Engineer: An aspartate sits on a loop at the start of a helix in our target, a cytosolic fatty-acid binding protein domain-containing protein from Leptocylindrus.

The target sequence is: MTIEPTSSGAEASAGAEPRTCLNGVWKLDKTRGEPSMRGYLEVMGVDGLAIEAHEKGERDVDTLHHILLTGDTYRVKKTSRVNNLQEEFALGKETLTTLADGNRQKKTLVESENNTTVRICTHMPTVNGAAEVTDVKTLVHEDNGRVCMHQELIIKNLNNGKTKVTRRWFTPSSLTPEISFQNQDAGVLSI

The starting minibinder, 65 residues long, is: QSEEEIEKLKKELTELLLKQWIEQLGPFFNVNEELKENMKFLIRKVVDKMFENPEEVEKYLKKLQ

Predicted complex (target, then binder):
């Protein structure tokens, strides 16, 4: 007899069905790959002390990526103690985004096949000139039956040729995505 | 006083680094007061640690010139 369903958004039990797509909340695995964004931030031109502060913030609180691929839309929310980013892109179309300074723009193209791989290509300004960023996130089924998300992040500064490849691994988070995506989805849909 | 002068330098460096961080990365984030306070706190911790080693302080300030 089922009296009450388990509350929606509760942590998934150990027996939860493995994910078949990138949708969901992903937690940075600090034990695999290169979990630090130091190299990426160095190519961006960020001061070394600020990078150290960023790394400290990522050690203190989990880095989470919330991903929602629905129809022709890619939504992502990235949170940590030092990051608060939420974006939405139409798949297959270039999007121009005015940066928060109200002046500079970045150009982003997001493509996805079968909701198990998403490729995000961005042309953006940095302190040291324009850069190209390729961010590929892939659902990976490991031999032990577990599911992870792999991120290959490549940044290239177009003025000086500096390049950094950062490879990070994410594990499924048992947290529910109802926090920001549900509120944002509800607000967007209610409009 | 020497302690007061050090505290003033730490505060000034922290604010400088926060300002630079906002200019460099802030355009890419939704920078609100909470994020600013988190980053300011973390930068201050890094600054405090650097000031424990006079050689690191001197090296960093020389780089700013």
């Amino acid at each position: 007899m089922t009296i009450e369903p388990t509350s929606s958004g509760a942590e998934a039990s150990a027996g939860a069905e493995p994910r078949t797509c990138l949708n969901g909340v992903w937690k940075l695995d600090k034990t695999r790959g290169e979990p630090s964004m130091r190299g990426y931030l160095e190519v961006m031109g960020v001061d070394g002390l600020a990078i150290e502060a960023h790394e400290k913030g990522e050690r203190d609180v989990d880095t989470l990526h919330h991903i929602l691929l629905t129809g022709d839309t890619y939504r992502v929310k990235k949170t940590s103690r030092v990051n608060n980013l939420q974006e939405e892109f139409a798949l297959g179309k270039e999007t121009l985004t005015t940066l928060a300074d109200g002046n500079r723009q970045k150009k982003t193209l997001v493509e996805s096949e079968n909701n198990t791989t998403v490729r995000i290509c961005t042309h953006m300004p940095t302190v040291n000139g324009a850069a190209e960023v390729t961010d590929v996130k892939t659902l990976v089924h490991e031999d032990n039956g577990r599911v992870c998300m792999h991120q290959e992040l490549i940044i290239k500064n177009l003025n000086n040729g500096k390049t950094k490849v950062t490879r990070r691994w994410f594990t499924p988070s048992s947290l529910t995505p109802e926090i920001s995506f549900q509120n944002q989805d509800a607000g967007v849909l209610s409009i | 006083q020497s302690e007061e002068e050090i505290e003033k330098l730490k505060k000034e460096l922290t604010e400088l680094l926060l300002k630079q961080w906002i200019e460099q990365l802030g355009p890419f984030f939704n920078v609100n007061e909470e994020l600013k306070e988190n980053m300011k706190f973390l930068i201050r911790k890094v600054v405090d640690k650097m000031f424990e080693n006079p050689e690191e302080v001197e090296k960093y300030l020389k780089k700013l010139q």

How do they meet?

Analyst: That aspartate, Asp47, hydrogen-bonds to Tyr60 in the binder's third helix. The binder's second helix lies against the target's Leu49, Ala53 and Val82, and its first reaches the target's Leu41 and Met124. Every structure and outcome here is computed, not measured.

Engineer: What happens to binding when the binder takes the swap Leu25Met?

Analyst: It likely goes up, making this the current lead. In the first helix, Leu25 touches the target's Leu41 and Val46, while Met25 keeps only Leu41. The binder's Trp21 gains contact with the target's His54, though some contacts fade elsewhere. Flexible methionine may let the helix settle more comfortably.

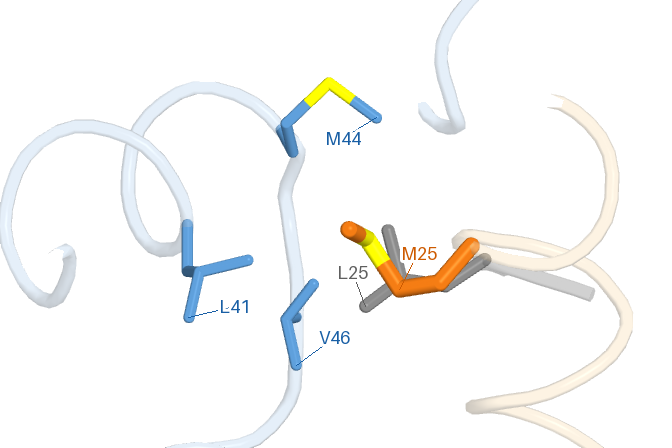
Leu25Met beside the target's Leu41, Met44 and Val46, with the old side chain gray, the new one orange and target residues blue. Here and below, any dashes link polar atoms that lie close in one sampled model; only those that persist from model to model count as bonds in the text.

Engineer: Tighter or looser after Gln24Ala?

Analyst: Neither, really, by prediction, so the current lead stays. Gln24 rests on the target's Val46 and Val127, and alanine on its Met44 instead. The binder's Gln20 and Trp21 gain hydrogen bonds, but its Asn38 lets go of the target's Arg81. These changes may cancel out.

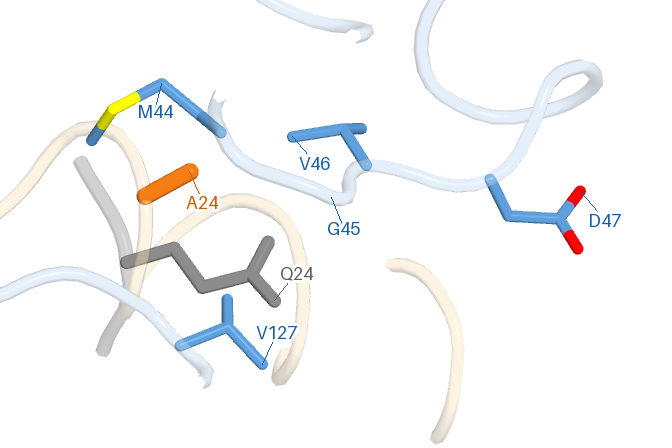
Gln24Ala near the target's Met44, Val46 and Val127.

Engineer: Is Met25Tyr an improvement?

Analyst: No, a large predicted regression. Methionine leans on the target's Leu41, whereas the tyrosine variant cannot be placed reliably at all. A rigid ring with a polar tip may not fit a spot that accepts leucine and methionine.

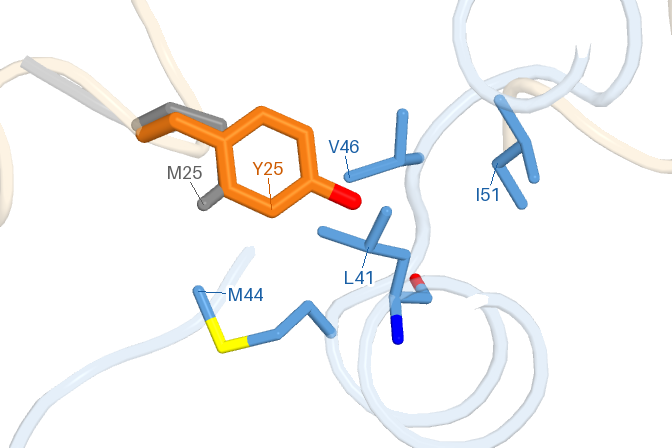
Met25Tyr, laid onto the earlier design's pose, near the target's Leu41, Met44, Val46 and Ile51.

Engineer: What does Phe28Met do to binding?

Analyst: It likely stays put, and the swap is not kept. Phe28, at the end of the first helix, touches the target's Met124, while methionine finds no lasting partner. The ring's contact seems to be worth little in this design.

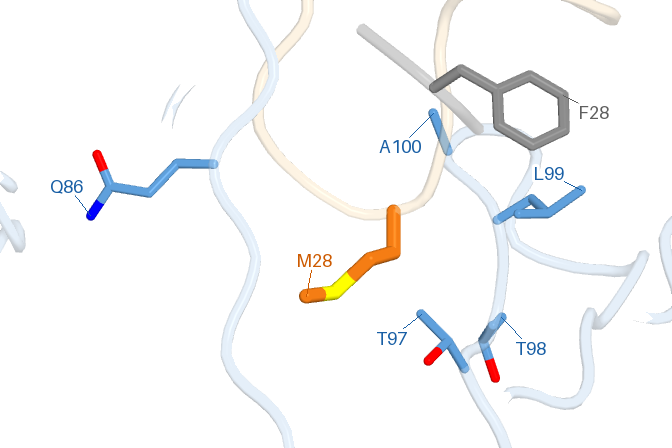
Phe28Met near the target's Gln86, Leu99 and Ala100, with the old binder laid onto the new pose.

Engineer: Tighter or looser with Gly26Arg + Pro27Met + Leu35Ile + Phe41Leu?

Analyst: Much looser, the predictions say. Arg26 forms new backbone bonds with the target's Ala100 and Asp101, and position 27 leaves the target's Leu99 for its Arg104 and the stretch from Pro125 to Val127. Positions 35 and 41 keep their partners. The binder's Trp21 and Met25 lose their hold on the target's His54 and Leu41, so replacing glycine and proline may reshape the helix end, though no swap is tested alone.

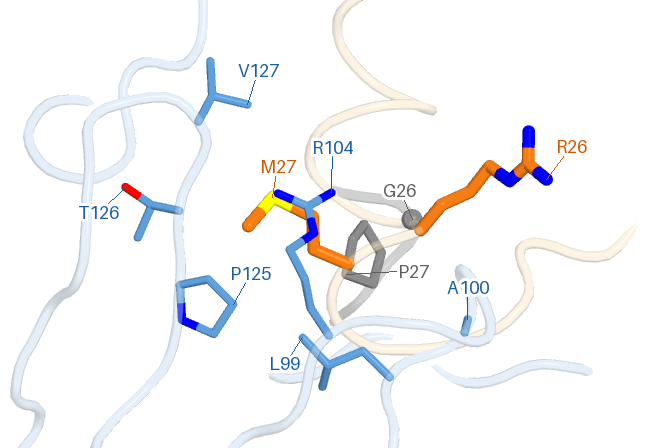
Pro27Met and Gly26Arg near the target's Leu99, Ala100, Arg104 and Val127, with the old binder laid onto the new pose.

Engineer: Does Met39Gln improve binding?

Analyst: No, it is predicted to be far weaker. Met39, in the second helix, lies against the target's Ala53 and Val82. Glutamine only grazes that area, and the binder's Trp21 slips off the target's His54. The side chains are similar in length, which suggests that the polar amide is what this greasy patch dislikes.

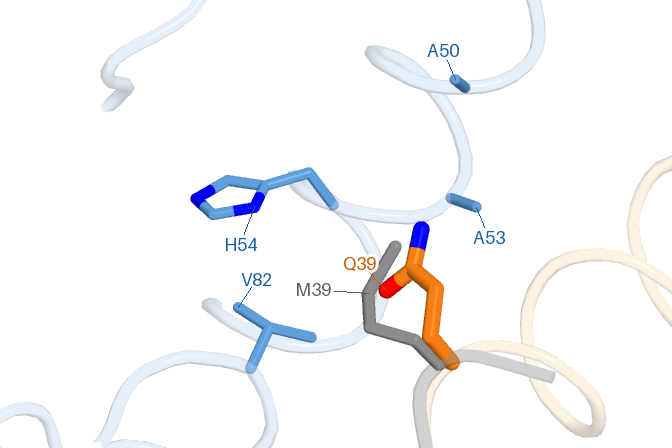
Met39Gln beside the target's Ala50, Ala53, His54 and Val82.

Engineer: What happens with Leu13Met?

Analyst: Binding likely goes down. Leu13, in the first helix, just brushes the target's Leu49, and methionine has no stable contact. So small a difference does not really explain the drop.

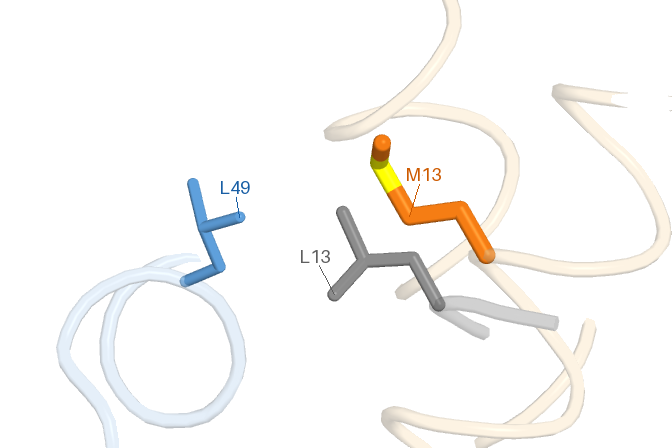
Leu13Met near the target's Leu49.

Engineer: Tighter or looser after Asn38Tyr?

Analyst: Looser, as modelled. Asn38, in the second helix, hydrogen-bonds to the backbone of the target's Arg81. Tyrosine still touches Arg81 but bonds to the target's Asp60 instead. The binder's Leu42 loses the target's Gly57 and Arg81, and its Trp21 loses His54, so the bulky ring may push its neighbours away.

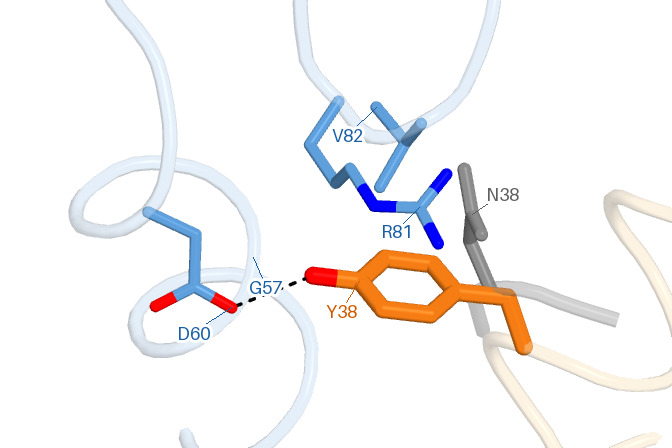
Asn38Tyr among the target's Gly57, Asp60, Arg81 and Val82.

Engineer: Is Glu23Asn + Gln24Ala + Phe29Ile + Asn38Thr an improvement?

Analyst: Yes, a predicted improvement, and all four swaps enter the current lead. Glu23 hardly reaches the target's Arg104, whereas Asn23 rests on its Val127. Ala24 gives up the target's Val46 and Val127 for a backbone hydrogen bond to its Tyr40. Ile29, in the loop, stays on the target's Asn83, and Thr38 stays on its Arg81 without the old hydrogen bond.

The binder's Gln20 also bonds to the target's Asp47 backbone, and its Trp21 to His54. Smaller side chains may allow a closer fit, but Gln24Ala is neutral alone, and no single swap can take the credit.

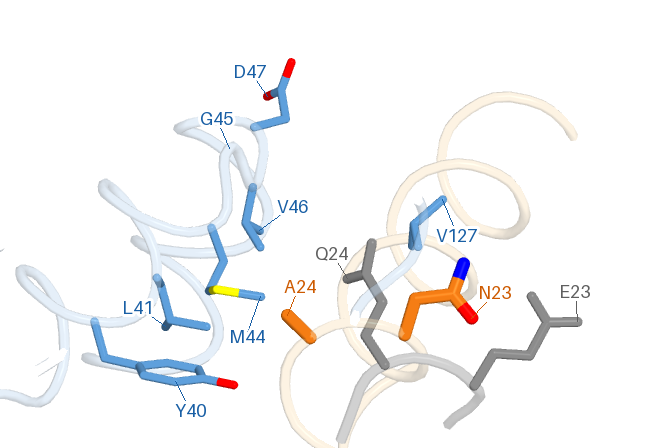
Gln24Ala and Glu23Asn near the target's Tyr40, Met44, Val46 and Val127.

Engineer: What happens to binding with Leu13His + Ala24Leu?

Analyst: It likely falls a long way. His13 sits more fully on the target's Leu49, and Leu24 trades the bond to the target's Tyr40 for contact with its Met44, Gly45, Val46 and Val127. Yet the binder's Tyr60 separates from the target's Asp47. Either swap might gain local packing at the cost of that anchor.

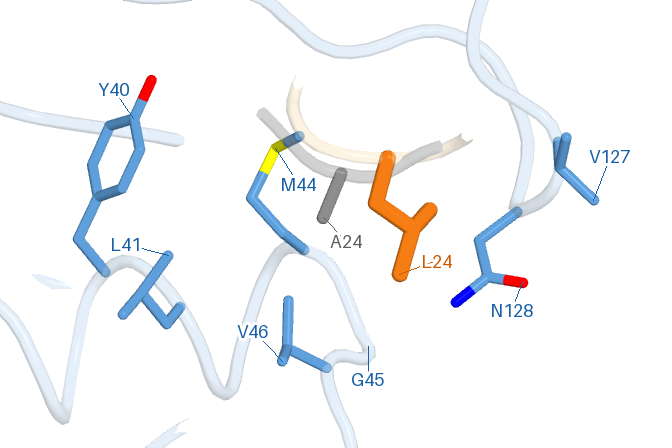
Ala24Leu near the target's Tyr40, Met44, Gly45, Val46 and Val127.

Engineer: Tighter or looser after Trp21Phe + Ile29Val + Asn32Ala + Val46Leu?

Analyst: Far looser in the prediction, and the binder shifts position. Phe21 touches the target's His54 but lacks tryptophan's hydrogen-bonding nitrogen. Position 29 moves from the target's Asn83 to its Ala100, Ala32 loses a faint touch on its Asn84, and position 46 leaves its Leu49 while picking up Lys56. The binder's Phe28 also comes off the target's Met124 and Val133. The blame cannot be divided among the swaps.

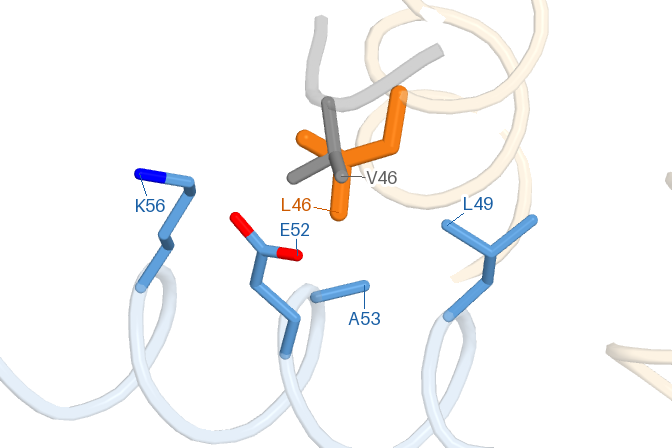
Val46Leu beside the target's Leu49, Glu52, Ala53 and Lys56.

Engineer: Does Phe28Met + Asn32Thr improve binding?

Analyst: Yes, it is predicted to, and this becomes the current lead. Met28 keeps the ring's contacts with the target's Tyr40 and Met124 but not Val133. Thr32, like asparagine, only skims the target's Asn84. The binder's Ala24, Leu35 and Met39 gain the target's Met44, Asn83 and Val82, respectively. Since Phe28Met is neutral in the earlier step, the gain may come from threonine, the pairing or the changed surroundings.

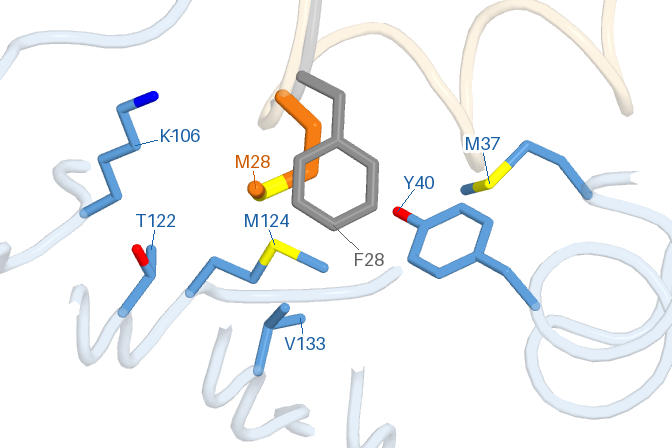
Phe28Met near the target's Tyr40, Met124 and Val133.

Engineer: What does Gln20Trp + Ile29Asp + Leu42Met + Ile43Met do to binding?

Analyst: It likely drops steeply, and no trustworthy arrangement of the complex emerges. In the current lead, Gln20 bonds to the target's Asp47 backbone, Ile29 rests on its Asn83, and Leu42 and Ile43 cover its Ala53. Added bulk, a new charge or looser helix packing could each be responsible.

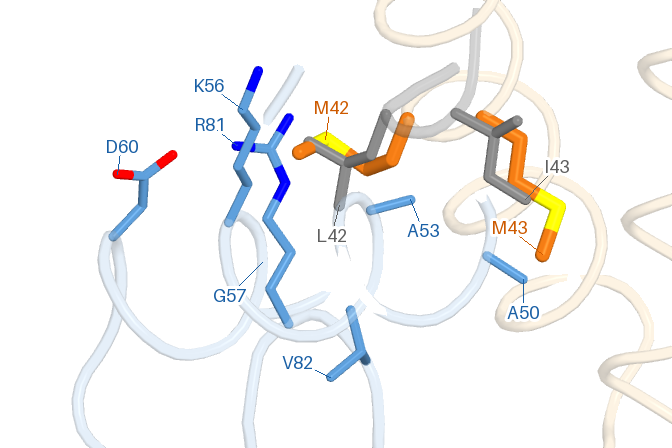
Leu42Met and Ile43Met near the target's Ala53, Lys56, Arg81 and Val82.

Engineer: Tighter or looser with Gln20Leu + Leu35Ser?

Analyst: A great deal looser, as computed. Leucine cannot make Gln20's side-chain bond to the target's Asp47 backbone. Leu35 covers the target's Val82 and Asn83, while little serine scarcely reaches Val82. The binder's Trp21 also moves from the target's His54 to its Ala50 and Val82. Both swaps remove a plausible support, so either may matter.

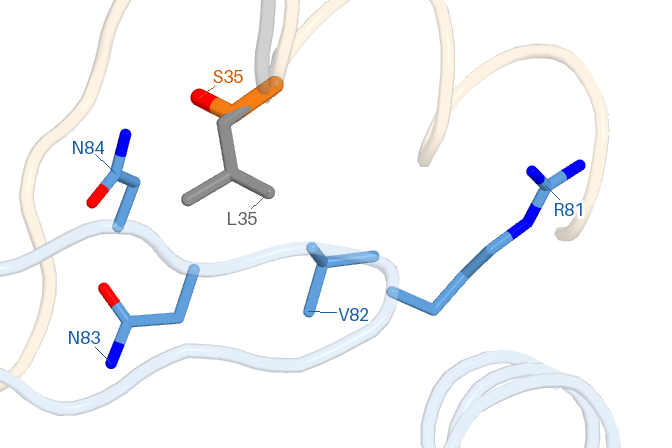
Leu35Ser beside the target's Arg81, Val82, Asn83 and Asn84.

Engineer: Is Met39Gly an improvement?

Analyst: No, a major predicted setback. Methionine spans the target's Ala53, His54 and Val82, and glycine holds none of them. The binder's positions 23 to 25 lose contacts too. Glycine can weaken a helix, but together with the glutamine result, this suggests the patch needs a substantial nonpolar side chain.

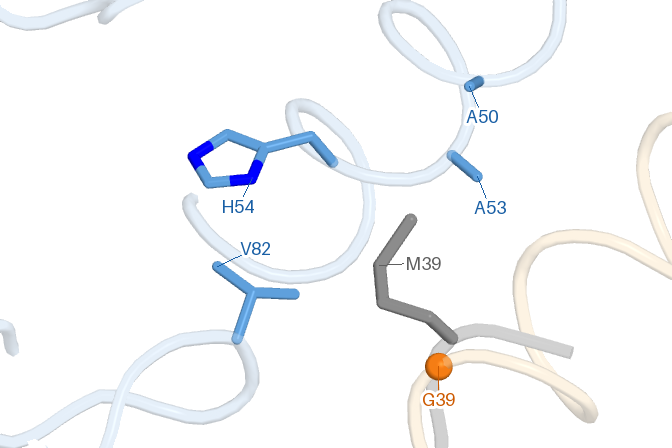
Met39Gly beside the target's Ala50, Ala53, His54 and Val82.

Engineer: What happens to binding with Gln20Arg?

Analyst: It likely goes down. Arginine replaces the bond to the target's Asp47 backbone with a salt bridge to that residue's side chain. Meanwhile the binder's Trp21, Asn23 and Ala24 lose contacts with the target's His54, Val127 and Tyr40, respectively. The charge pairing looks attractive, but the longer side chain may displace the first helix.

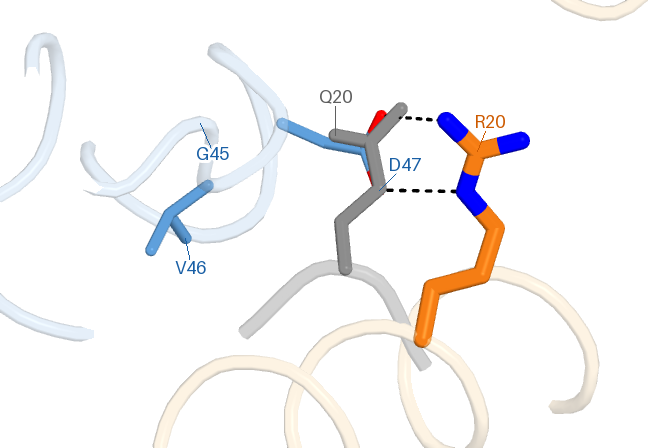
Gln20Arg near the target's Gly45, Val46 and Asp47.

Engineer: Tighter or looser after Ala24Gln + Tyr60Phe?

Analyst: Much looser, by prediction. Gln24 leaves the target's Tyr40 and Met44 for its Val46 and Val127, bonding to the latter's backbone. Phe60 keeps the target's Leu49 but, lacking a hydroxyl, loses its Asp47. Glutamine and alanine perform alike at position 24 earlier, so I suspect the hydroxyl, though this step cannot separate the two.

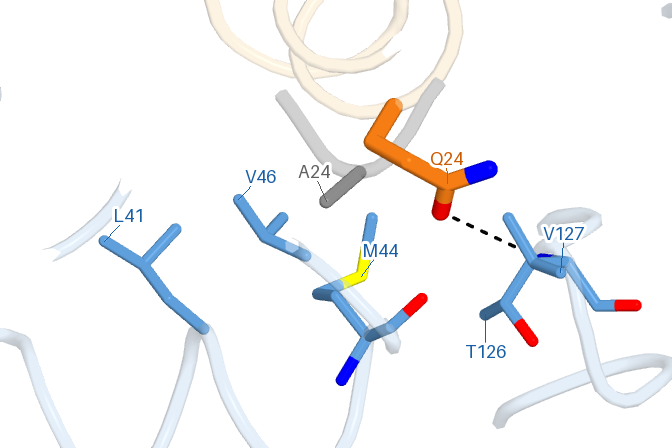
Ala24Gln near the target's Met44, Val46 and Val127.

Engineer: Does Ala24His + Val46Ala improve binding?

Analyst: No, the prediction is a regression. His24 bonds to the target's Met44 backbone and reaches its Val46 and Val127, in place of the bond to Tyr40. The binder's own Val46 covers the target's Leu49, Glu52, Ala53 and Lys56, whereas alanine merely grazes the first two. Lost packing there or crowding by histidine could account for it.

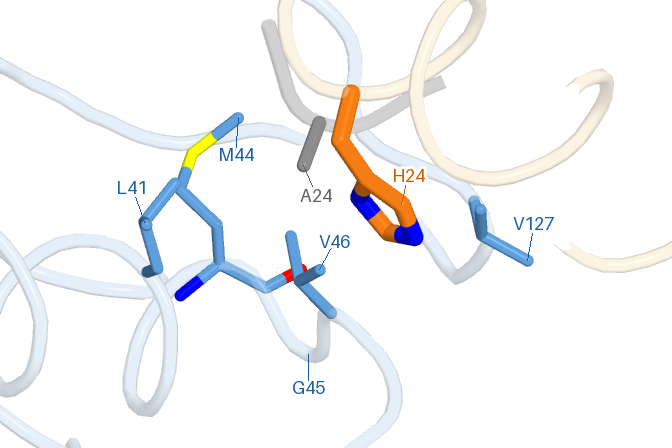
Ala24His near the target's Met44, Val46 and Val127.

Engineer: Which design comes out best overall?

Analyst: The current lead, carrying Glu23Asn + Gln24Ala + Leu25Met + Phe28Met + Phe29Ile + Asn32Thr + Asn38Thr. It is predicted to bind far better than the start, with a confidently modelled interface.

Its sequence is: QSEEEIEKLKKELTELLLKQWINAMGPMINVTEELKETMKFLIRKVVDKMFENPEEVEKYLKKLQ

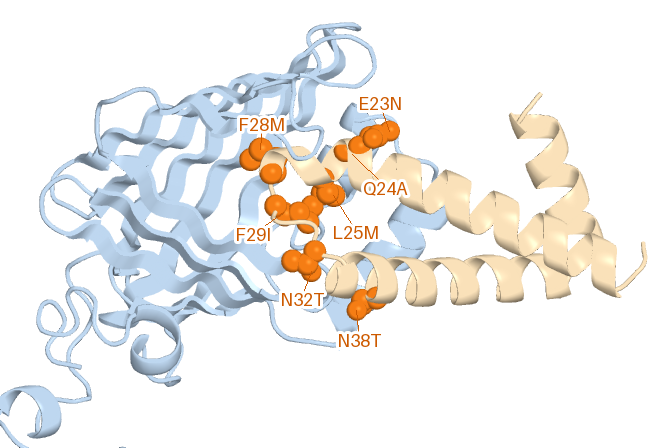
The final complex, with the target pale blue, the binder pale orange and the side chains that differ from the start as orange spheres.

Engineer: So what does this target want from a binder?

Analyst: The predictions favor nonpolar cover for its Leu49, Ala53 and Val82. Among the binder's residues, the clearest cases are Met39 over that patch and Met25 against the target's Leu41. The binder's Leu17, Leu35, Leu42, Ile43, Val46 and Met50 add packing, and its Pro27 and Met28 meet the target's Met124.

They also favor neutral hydrogen-bond donors, with the binder's Gln20 and Tyr60 holding the target's Asp47 and its Trp21 holding His54. A small residue suits binder position 24, although the evidence there, and for Trp21 and Tyr60, comes from combined swaps.

In the binder, the predictions argue against tyrosine at 25 or 38, glutamine or glycine at 39, methionine at 13 and arginine at 20. A new hydrogen bond or salt bridge does not appear to pay when it loosens the surrounding fit.